Nanobody substitutions against a bacterial 4Fe-4S Mo/W bis-MGD-type domain-containing protein

Target sequence: MEKIITCTVCPRGCEIHVKGQGNVIESITGFFCKRGKTFATDEFILPKRIFTSTVKVESADEPLLPVRSDASIPKDKLFACMEIVRNTMVKAPLAIGDVVIENILGLGCNIVACKSVEKIHQ

Starting nanobody, numbered sequentially along the chain: QVQLVESGGGLVQPGGSLRLSCAASGFTSGIQLYYWVRQAPGKGPEWLSHMKSDSNEGKYTDSVKGRFTISRDNAKNTLYLQMNSLKPDDTAVYYCVALAQGRPLSFYWGQGTQVTVSS

Predicted structure:
């Protein structure tokens, strides 16, 4: 398998060519620095992303609450996270930074609120 | 004390069927979602199926769609997984998992039940 990975560790944006199988790197070229080589190696073996989405909110002044993961999640787990979050309902009020879902998928990270929402029925 | 207790695992031949049960107790704030998750030797967890606590509709991954059916009995507070047309690749420990209502929402896991599909 071969991938071309755009390095994001600096503004150069190196196009790094990585060839390998699973977690074994056969060749890696096009990096300028050690950090770029490390980035492309990690991205090839286990790419990770911050997860962002929305959750439904009950009894709130808005029907949806934007959320994010508080750590990077393996790229191949993002769809599973979205399925959980899509099926989740939370109750107002919530403050920015509140943990909405603890330890999602057992990955050791939380889903947290990106904004505050207020309760509307009082 | 919240508790999820699985039962119904065992040894079965390829093409056979098993029904797993999961008794839930102690969830005083309720459960939002039920899941079945399996973990085969040397592999990560696979989230197979889920059902909302207020719905009779199950959702499934492609690997089990059409062979497995998730259901529950609210009166008994019990979740089920009917597994048909079992294959050797279905060999794993099967876990009942609940997303409990609360702040935050939290996952609770049962102890797991072994399913072995072998001739």
């Amino acid at each position: 398998m071969e991938k071309i990975i755009t390095c994001t560790v600096c503004p150069r944006g190196c196009e790094i060519h990585v060839k390998g199988q699973g977690n074994v790197i056969e060749s890696i070229t096009g990096f300028f620095c050690k950090r770029g080589k490390t980035f492309a190696t990690d991205e090839f073996i286990l790419p990770k992303r911050i997860f962002t989405s929305t959750v439904k909110v009950e009894s709130a002044d808005e029907p949806l609450l934007p959320v994010r993961s508080d750590a990077s999640i393996p790229k191949d787990k993002l769809f599973a996270c979205m399925e959980i979050v899509r099926n989740t309902m939370v109750k107002a009020p919530l403050a920015i930074g509140d943990v909405v879902i603890e330890n999602i998928l057992g990955l050791g990270c939380n889903i947290v609120a990106c904004k505050s929402v207020e309760k509307i029925h009082q | 004390q919240v508790q999820l207790v699985e039962s119904g695992g065992g040894l079965v031949q390829p093409g056979g069927s098993l029904r797993l049960s999961c008794a839930a107790s102690g969830f005083t704030s309720g459960i939002q979602l039920y899941y079945w998750v399996r973990q085969a030797p040397g592999k990560g967890p696979e989230w197979l199926s889920h059902m909302k606590s207020d719905s009779n509709e199950g959702k499934y991954t492609d690997s089990v769609k059409g062979r497995f059916t998730i259901s529950r009995d609210n009166a008994k507070n019990t979740l089920y997984l009917q597994m048909n047309s079992l294959k050797p690749d279905d060999t794993a420990v099967y876990y009942c998992v609940a997303l409990a209502q609360g702040r935050p929402l939290s996952f609770y896991w049962g102890q797991g039940t072994q399913v072995t599909v072998s001739s």

All structures and effects on binding were computed, and none was tested experimentally.

Trial 1 made P104->R in CDR3, where the proline packed on target V99 and E102. The binder's predicted hold on the target stayed about as it was, and the start remained the working design. Arginine kept both contacts. Elsewhere the binder gained packing but lost hydrogen bonds from H50 and R103, changes that may have offset each other.

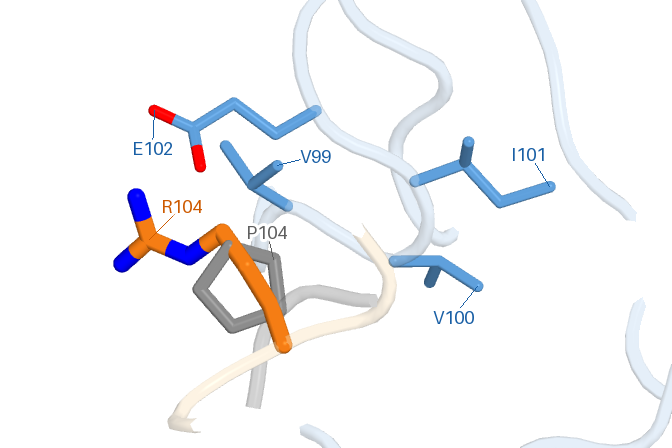
P104->R beside target V99 to E102, with the old side chain gray, the new one orange and target residues blue. Throughout, dashed lines are the polar contacts of just the one model drawn; the text follows the consensus of the predictions, so the two can differ.

Trial 2 combined L33->S + Y35->G + S106->I. In CDR1, L33 packed on target N87 and Y35 on target I84, while S106 in CDR3 hydrogen-bonded to target E102. Predicted affinity declined steeply from the working design. No reliable pose emerged. Shrinking two packing side chains and removing a polar partner for the glutamate could each have contributed.

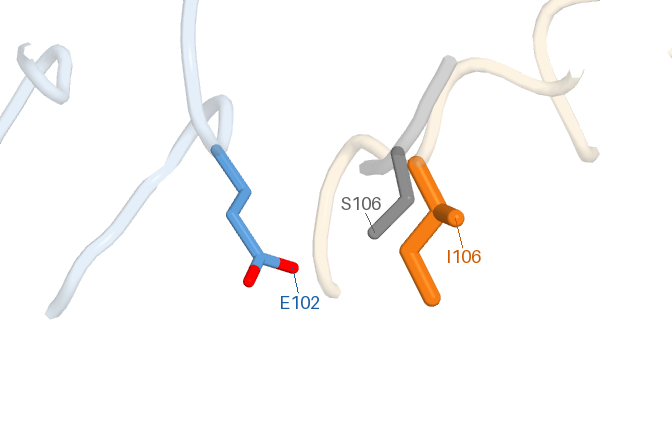
S106->I near target E102, overlaid on the working design's pose.

Trial 3 was Q32->R + Y35->H + L105->N. Q32 in CDR1 packed on target M89 and hydrogen-bonded to its backbone, and Y35 rested on target I84. Binder L105 in CDR3 packed on target I101 and formed backbone hydrogen bonds with target V100 and E102. The modeled effect on affinity was strongly detrimental, and the binder could not be placed with confidence. Polar asparagine probably suited the isoleucine poorly, although its effect was not isolated.

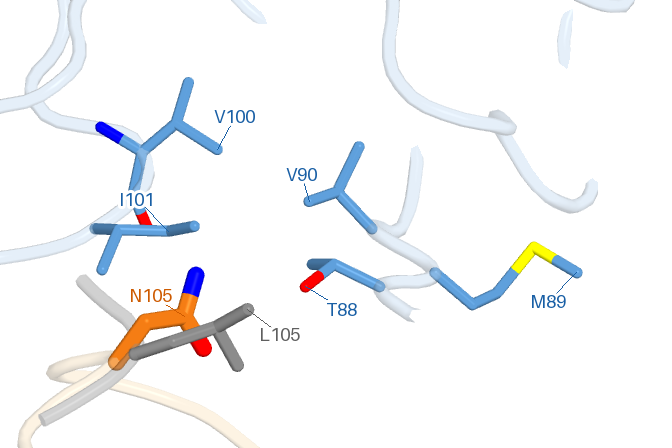
L105->N near target T88, V100 and I101, overlaid on the working design's pose.

Trial 4 made L33->V + Y35->D + R103->I. L33 and Y35 lay against target N87 and I84, and R103 in CDR3 hydrogen-bonded to the backbone of target K91 and P93. Recognition of the target was predicted to deteriorate sharply, with no dependable pose. Placing a charge against hydrophobic I84 was one plausible cost among the three changes.

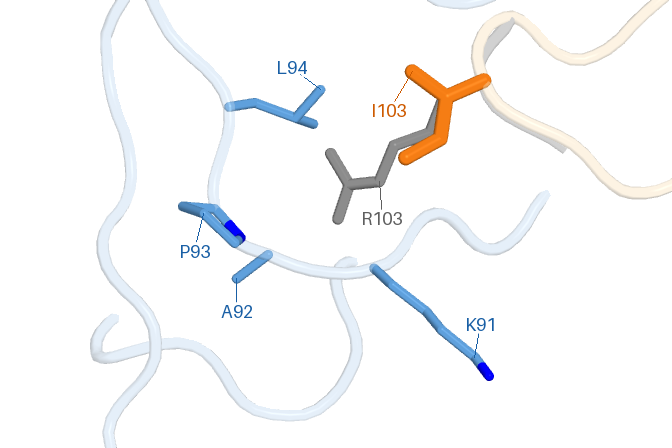
R103->I beside target K91 to L94.

Trial 5 changed CDR3 with P104->G + S106->R + F107->L. P104 touched target V99 and E102, S106 hydrogen-bonded to that glutamate, and F107 packed on target I84, I101 and I104. Applied to this binder, the set was predicted to be detrimental to binding. The pose shifted: G104 had no stable contact, R106 packed on target V99 and V100 and formed a salt bridge with target E102, and L107 took up the contacts that binder L105 had made. A more flexible loop with a smaller hydrophobic anchor may have slipped out of register.

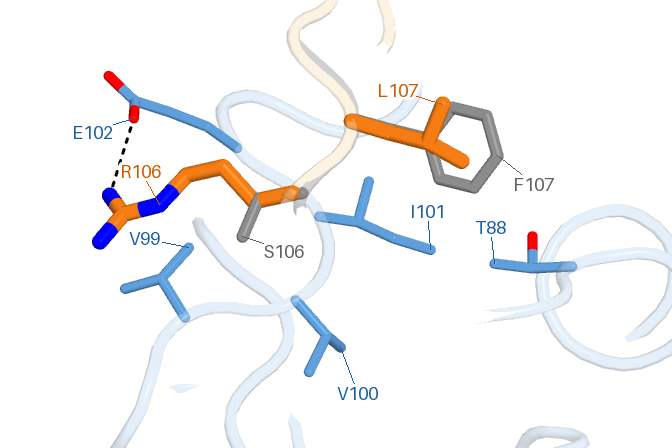
F107->L + S106->R near target T88 and V99 to E102, with the old binder overlaid on the variant's pose.

Trial 6 tested R103->Y, replacing the arginine that bonded to the backbone of target K91 and P93. Relative to the working design, computed binding deteriorated. Tyrosine packed on K91 and kept that hydrogen bond but lost the one to P93. This hardly explained the result, since trial 1 had lost both bonds at no net cost.

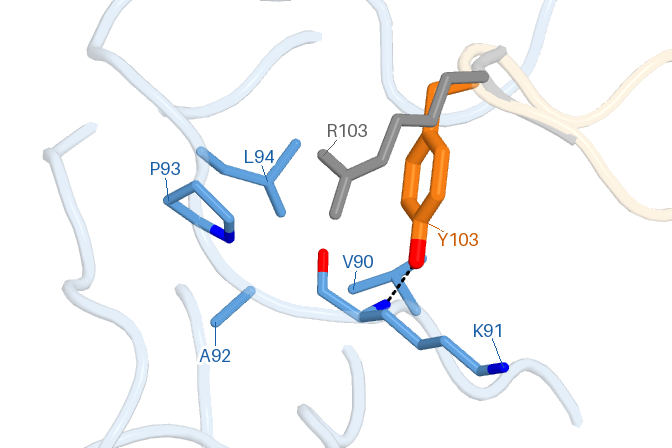
R103->Y beside target V90 to L94.

Trial 7 combined L33->K + K52->E + F107->W. L33 and the CDR2 residue K52 both packed on target N87, with K52 also near the like charge of target K56. F107 lay on target I84, I101 and I104. The predicted hold became far looser, and no trustworthy pose was found. Any relief of charge repulsion may have been outweighed by a lysine at a packing position or an oversized ring.

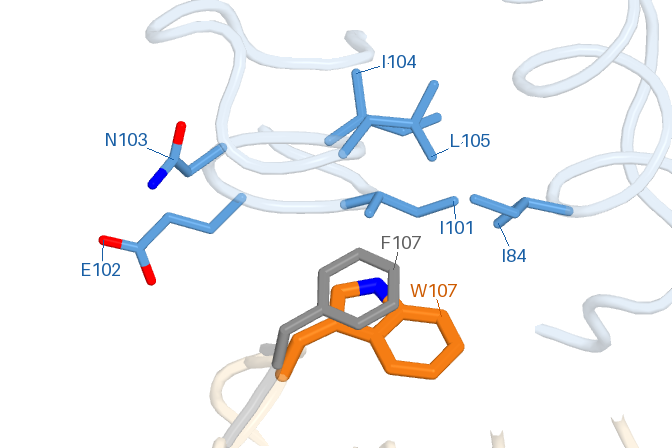
F107->W near target I84 and I101 to L105, overlaid on the working design's pose.

Trial 8 was Q32->Y + R103->W + P104->M. Q32 engaged target M89, R103 the backbone of target K91 and P93, and P104 target V99 and E102. Estimated affinity fell far below that of the working design. The model settled on no convincing pose, perhaps because three bulkier side chains were hard to accommodate.

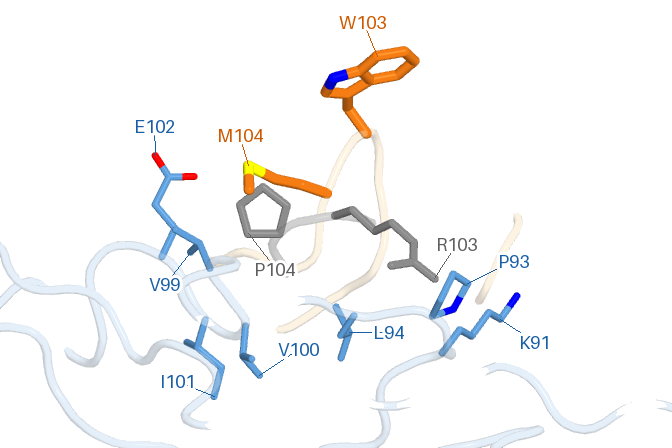
P104->M + R103->W near target K91, P93, L94 and V99 to E102.

Trial 9 made P104->L alone, at the proline lying on target V99 and E102. The expected effect on affinity was severely detrimental, and the pose was uncertain. Arginine had been tolerated here, so neither added size nor loss of proline was a sufficient reason. A branched, nonpolar side chain may have fitted poorly beside the glutamate.

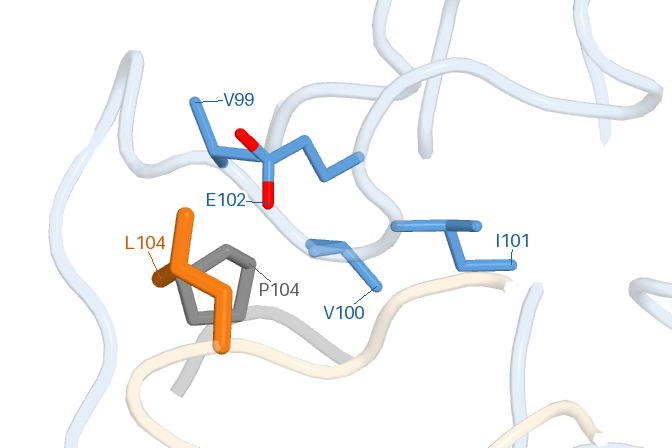
P104->L beside target V99 to E102.

Trial 10 tested S106->R alone, replacing the serine hydrogen-bonded to target E102. Recognition was predicted to improve, and this variant became the working design. Arginine packed on E102 and formed a salt bridge with it, so charge pairing was the likely benefit. That suggested the decline in trial 5 had come from the accompanying substitutions or their interplay with R106.

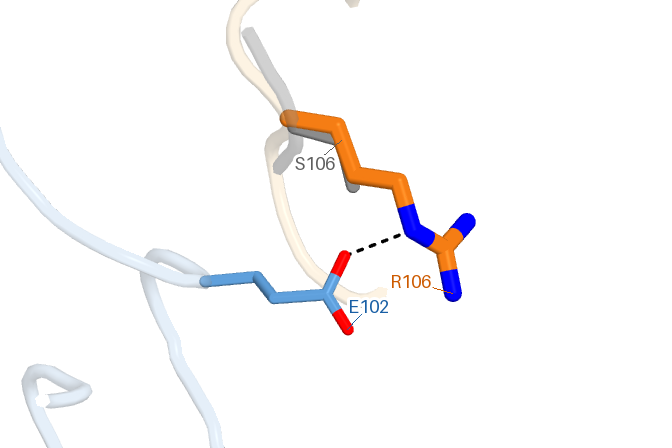
S106->R beside target E102.

Trial 11 repeated P104->R with R106 in place, the proline still touching target V99 and E102. The substitution was predicted to be roughly neutral for binding and was not kept. Arginine retained both contacts. Binder L33 gained packing on target T88 and F107 on target L105, apparently balancing the loss of R103's backbone hydrogen bonds.

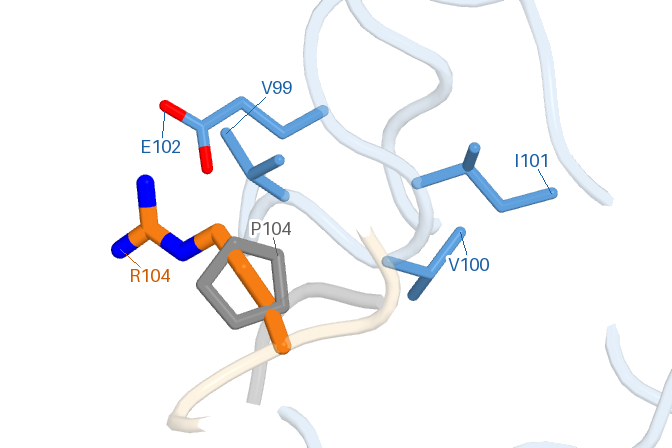
P104->R beside target V99 to E102, in the binder carrying R106.

Trial 12 combined T28->I + S53->Y + P104->R. T28 in CDR1 and S53 in CDR2 had no persistent target contact, while P104 packed on target V99 and E102. Modeled binding improved, and all three were carried into the working design. I28 and Y53 made no lasting contact either, and the interface changed just as in trial 11, so contacts did not explain the gain. One or both may have helped shape the loops, possibly together with R104.

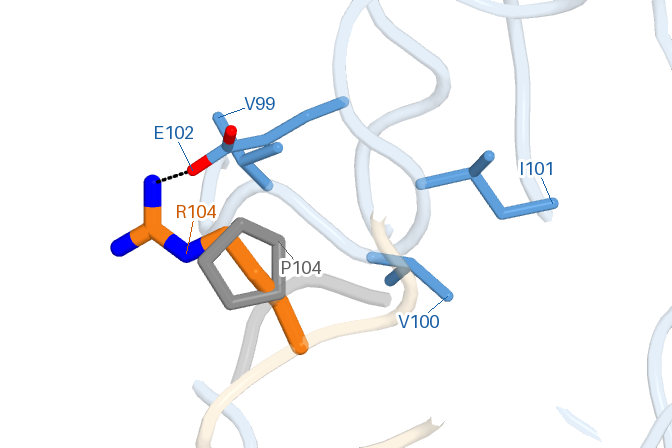
P104->R, one of this trial's substitutions, beside target V99 to E102.

Trial 13 made F107->Y, where the ring now packed on target N103, I104 and L105. The predicted hold was looser than the working design's. Tyrosine kept that packing and added a hydrogen bond to the backbone of target L105, but binder L33 lost contact with target T88. The hydroxyl may have nudged the binder aside or been costly to bury.

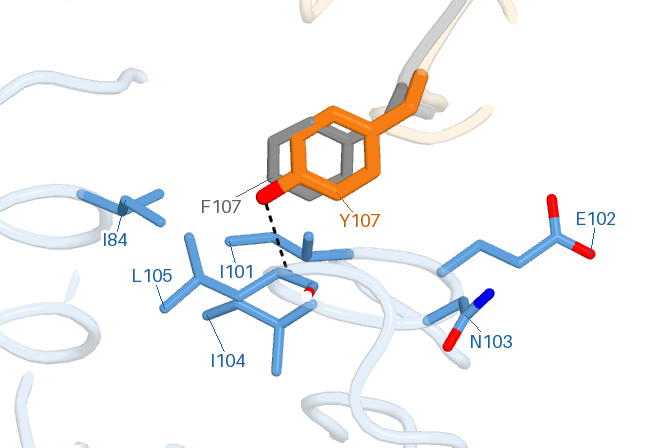
F107->Y near target I84 and I101 to L105.

Trial 14 tested I31->V at a CDR1 residue with no regular target contact. Computed affinity showed essentially no departure from the working design, which was retained. Valine also made no stable contact, so the missing carbon probably mattered little.

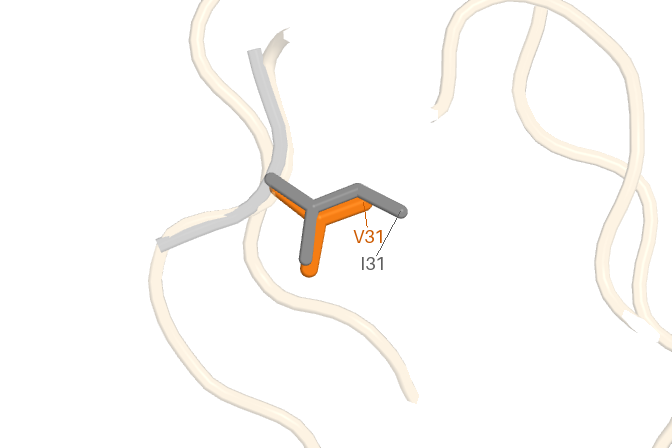
I31->V, with no target residue close enough to be drawn.

Trial 15 was Y35->I + Q101->E + R106->N. Y35 packed on target I84, Q101 in CDR3 packed on target K91, and R106 paired with target E102. The predicted effect on affinity was heavily detrimental. I35 still touched I84, and E101 formed a salt bridge with K91 but sat near the like-charged target E58. N106 only grazed E102. Despite some new contacts elsewhere, binder Q32 and L33 lost packing on target T88, and framework W47 lost it on target L105. Losing the R106 salt bridge probably contributed, though no substitution was isolated.

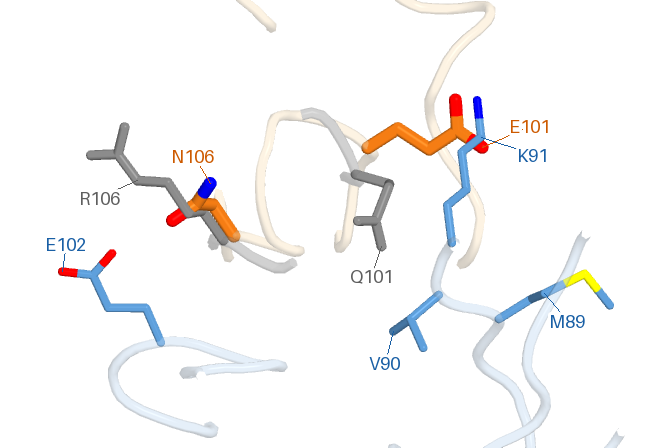
Q101->E + R106->N near target M89, V90, K91 and E102.

The best design overall came from trial 12 and carried T28->I + S53->Y + P104->R + S106->R. Its predicted binding was far better than the start's, with moderate confidence in the modeled interface.

Final sequence: QVQLVESGGGLVQPGGSLRLSCAASGFISGIQLYYWVRQAPGKGPEWLSHMKYDSNEGKYTDSVKGRFTISRDNAKNTLYLQMNSLKPDDTAVYYCVALAQGRRLRFYWGQGTQVTVSS

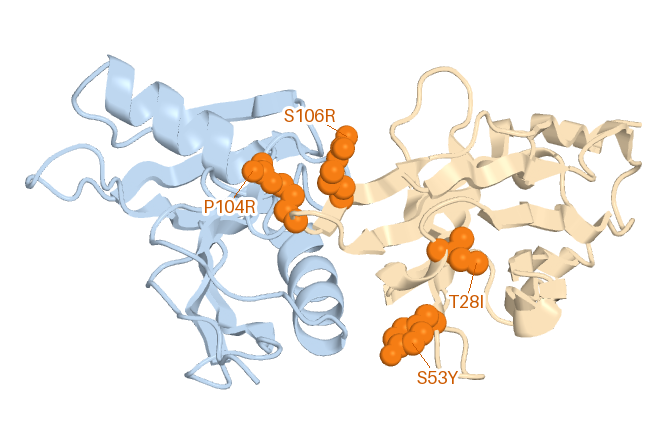
The final complex, with the target pale blue, the binder pale orange and side chains that differ from the start as orange spheres.

Against this target, the predictions favored a CDR3 that paired its backbone with target V100 and E102 and offered arginine at binder position 106 to that glutamate. They favored leucine at binder 105, against target T88 and I101, and phenylalanine rather than tyrosine at binder 107, against target N103 to L105. Binder 104 accepted proline or arginine but not leucine, and binder 103 did better with arginine than tyrosine.

Binder Q32, L33, Y35 and K52 covered the target from I84 to M89, with W47 on target L105 and Q101 on target K91. Every set that altered L33 or Y35 was predicted to bind far worse, which argued for keeping these large packing side chains, although neither was changed alone. Binder I28 and Y53 were worth retaining together despite their unclear role. The predictions discouraged replacing several contact residues at once, or counting on an added hydrogen bond or salt bridge when existing packing was lost.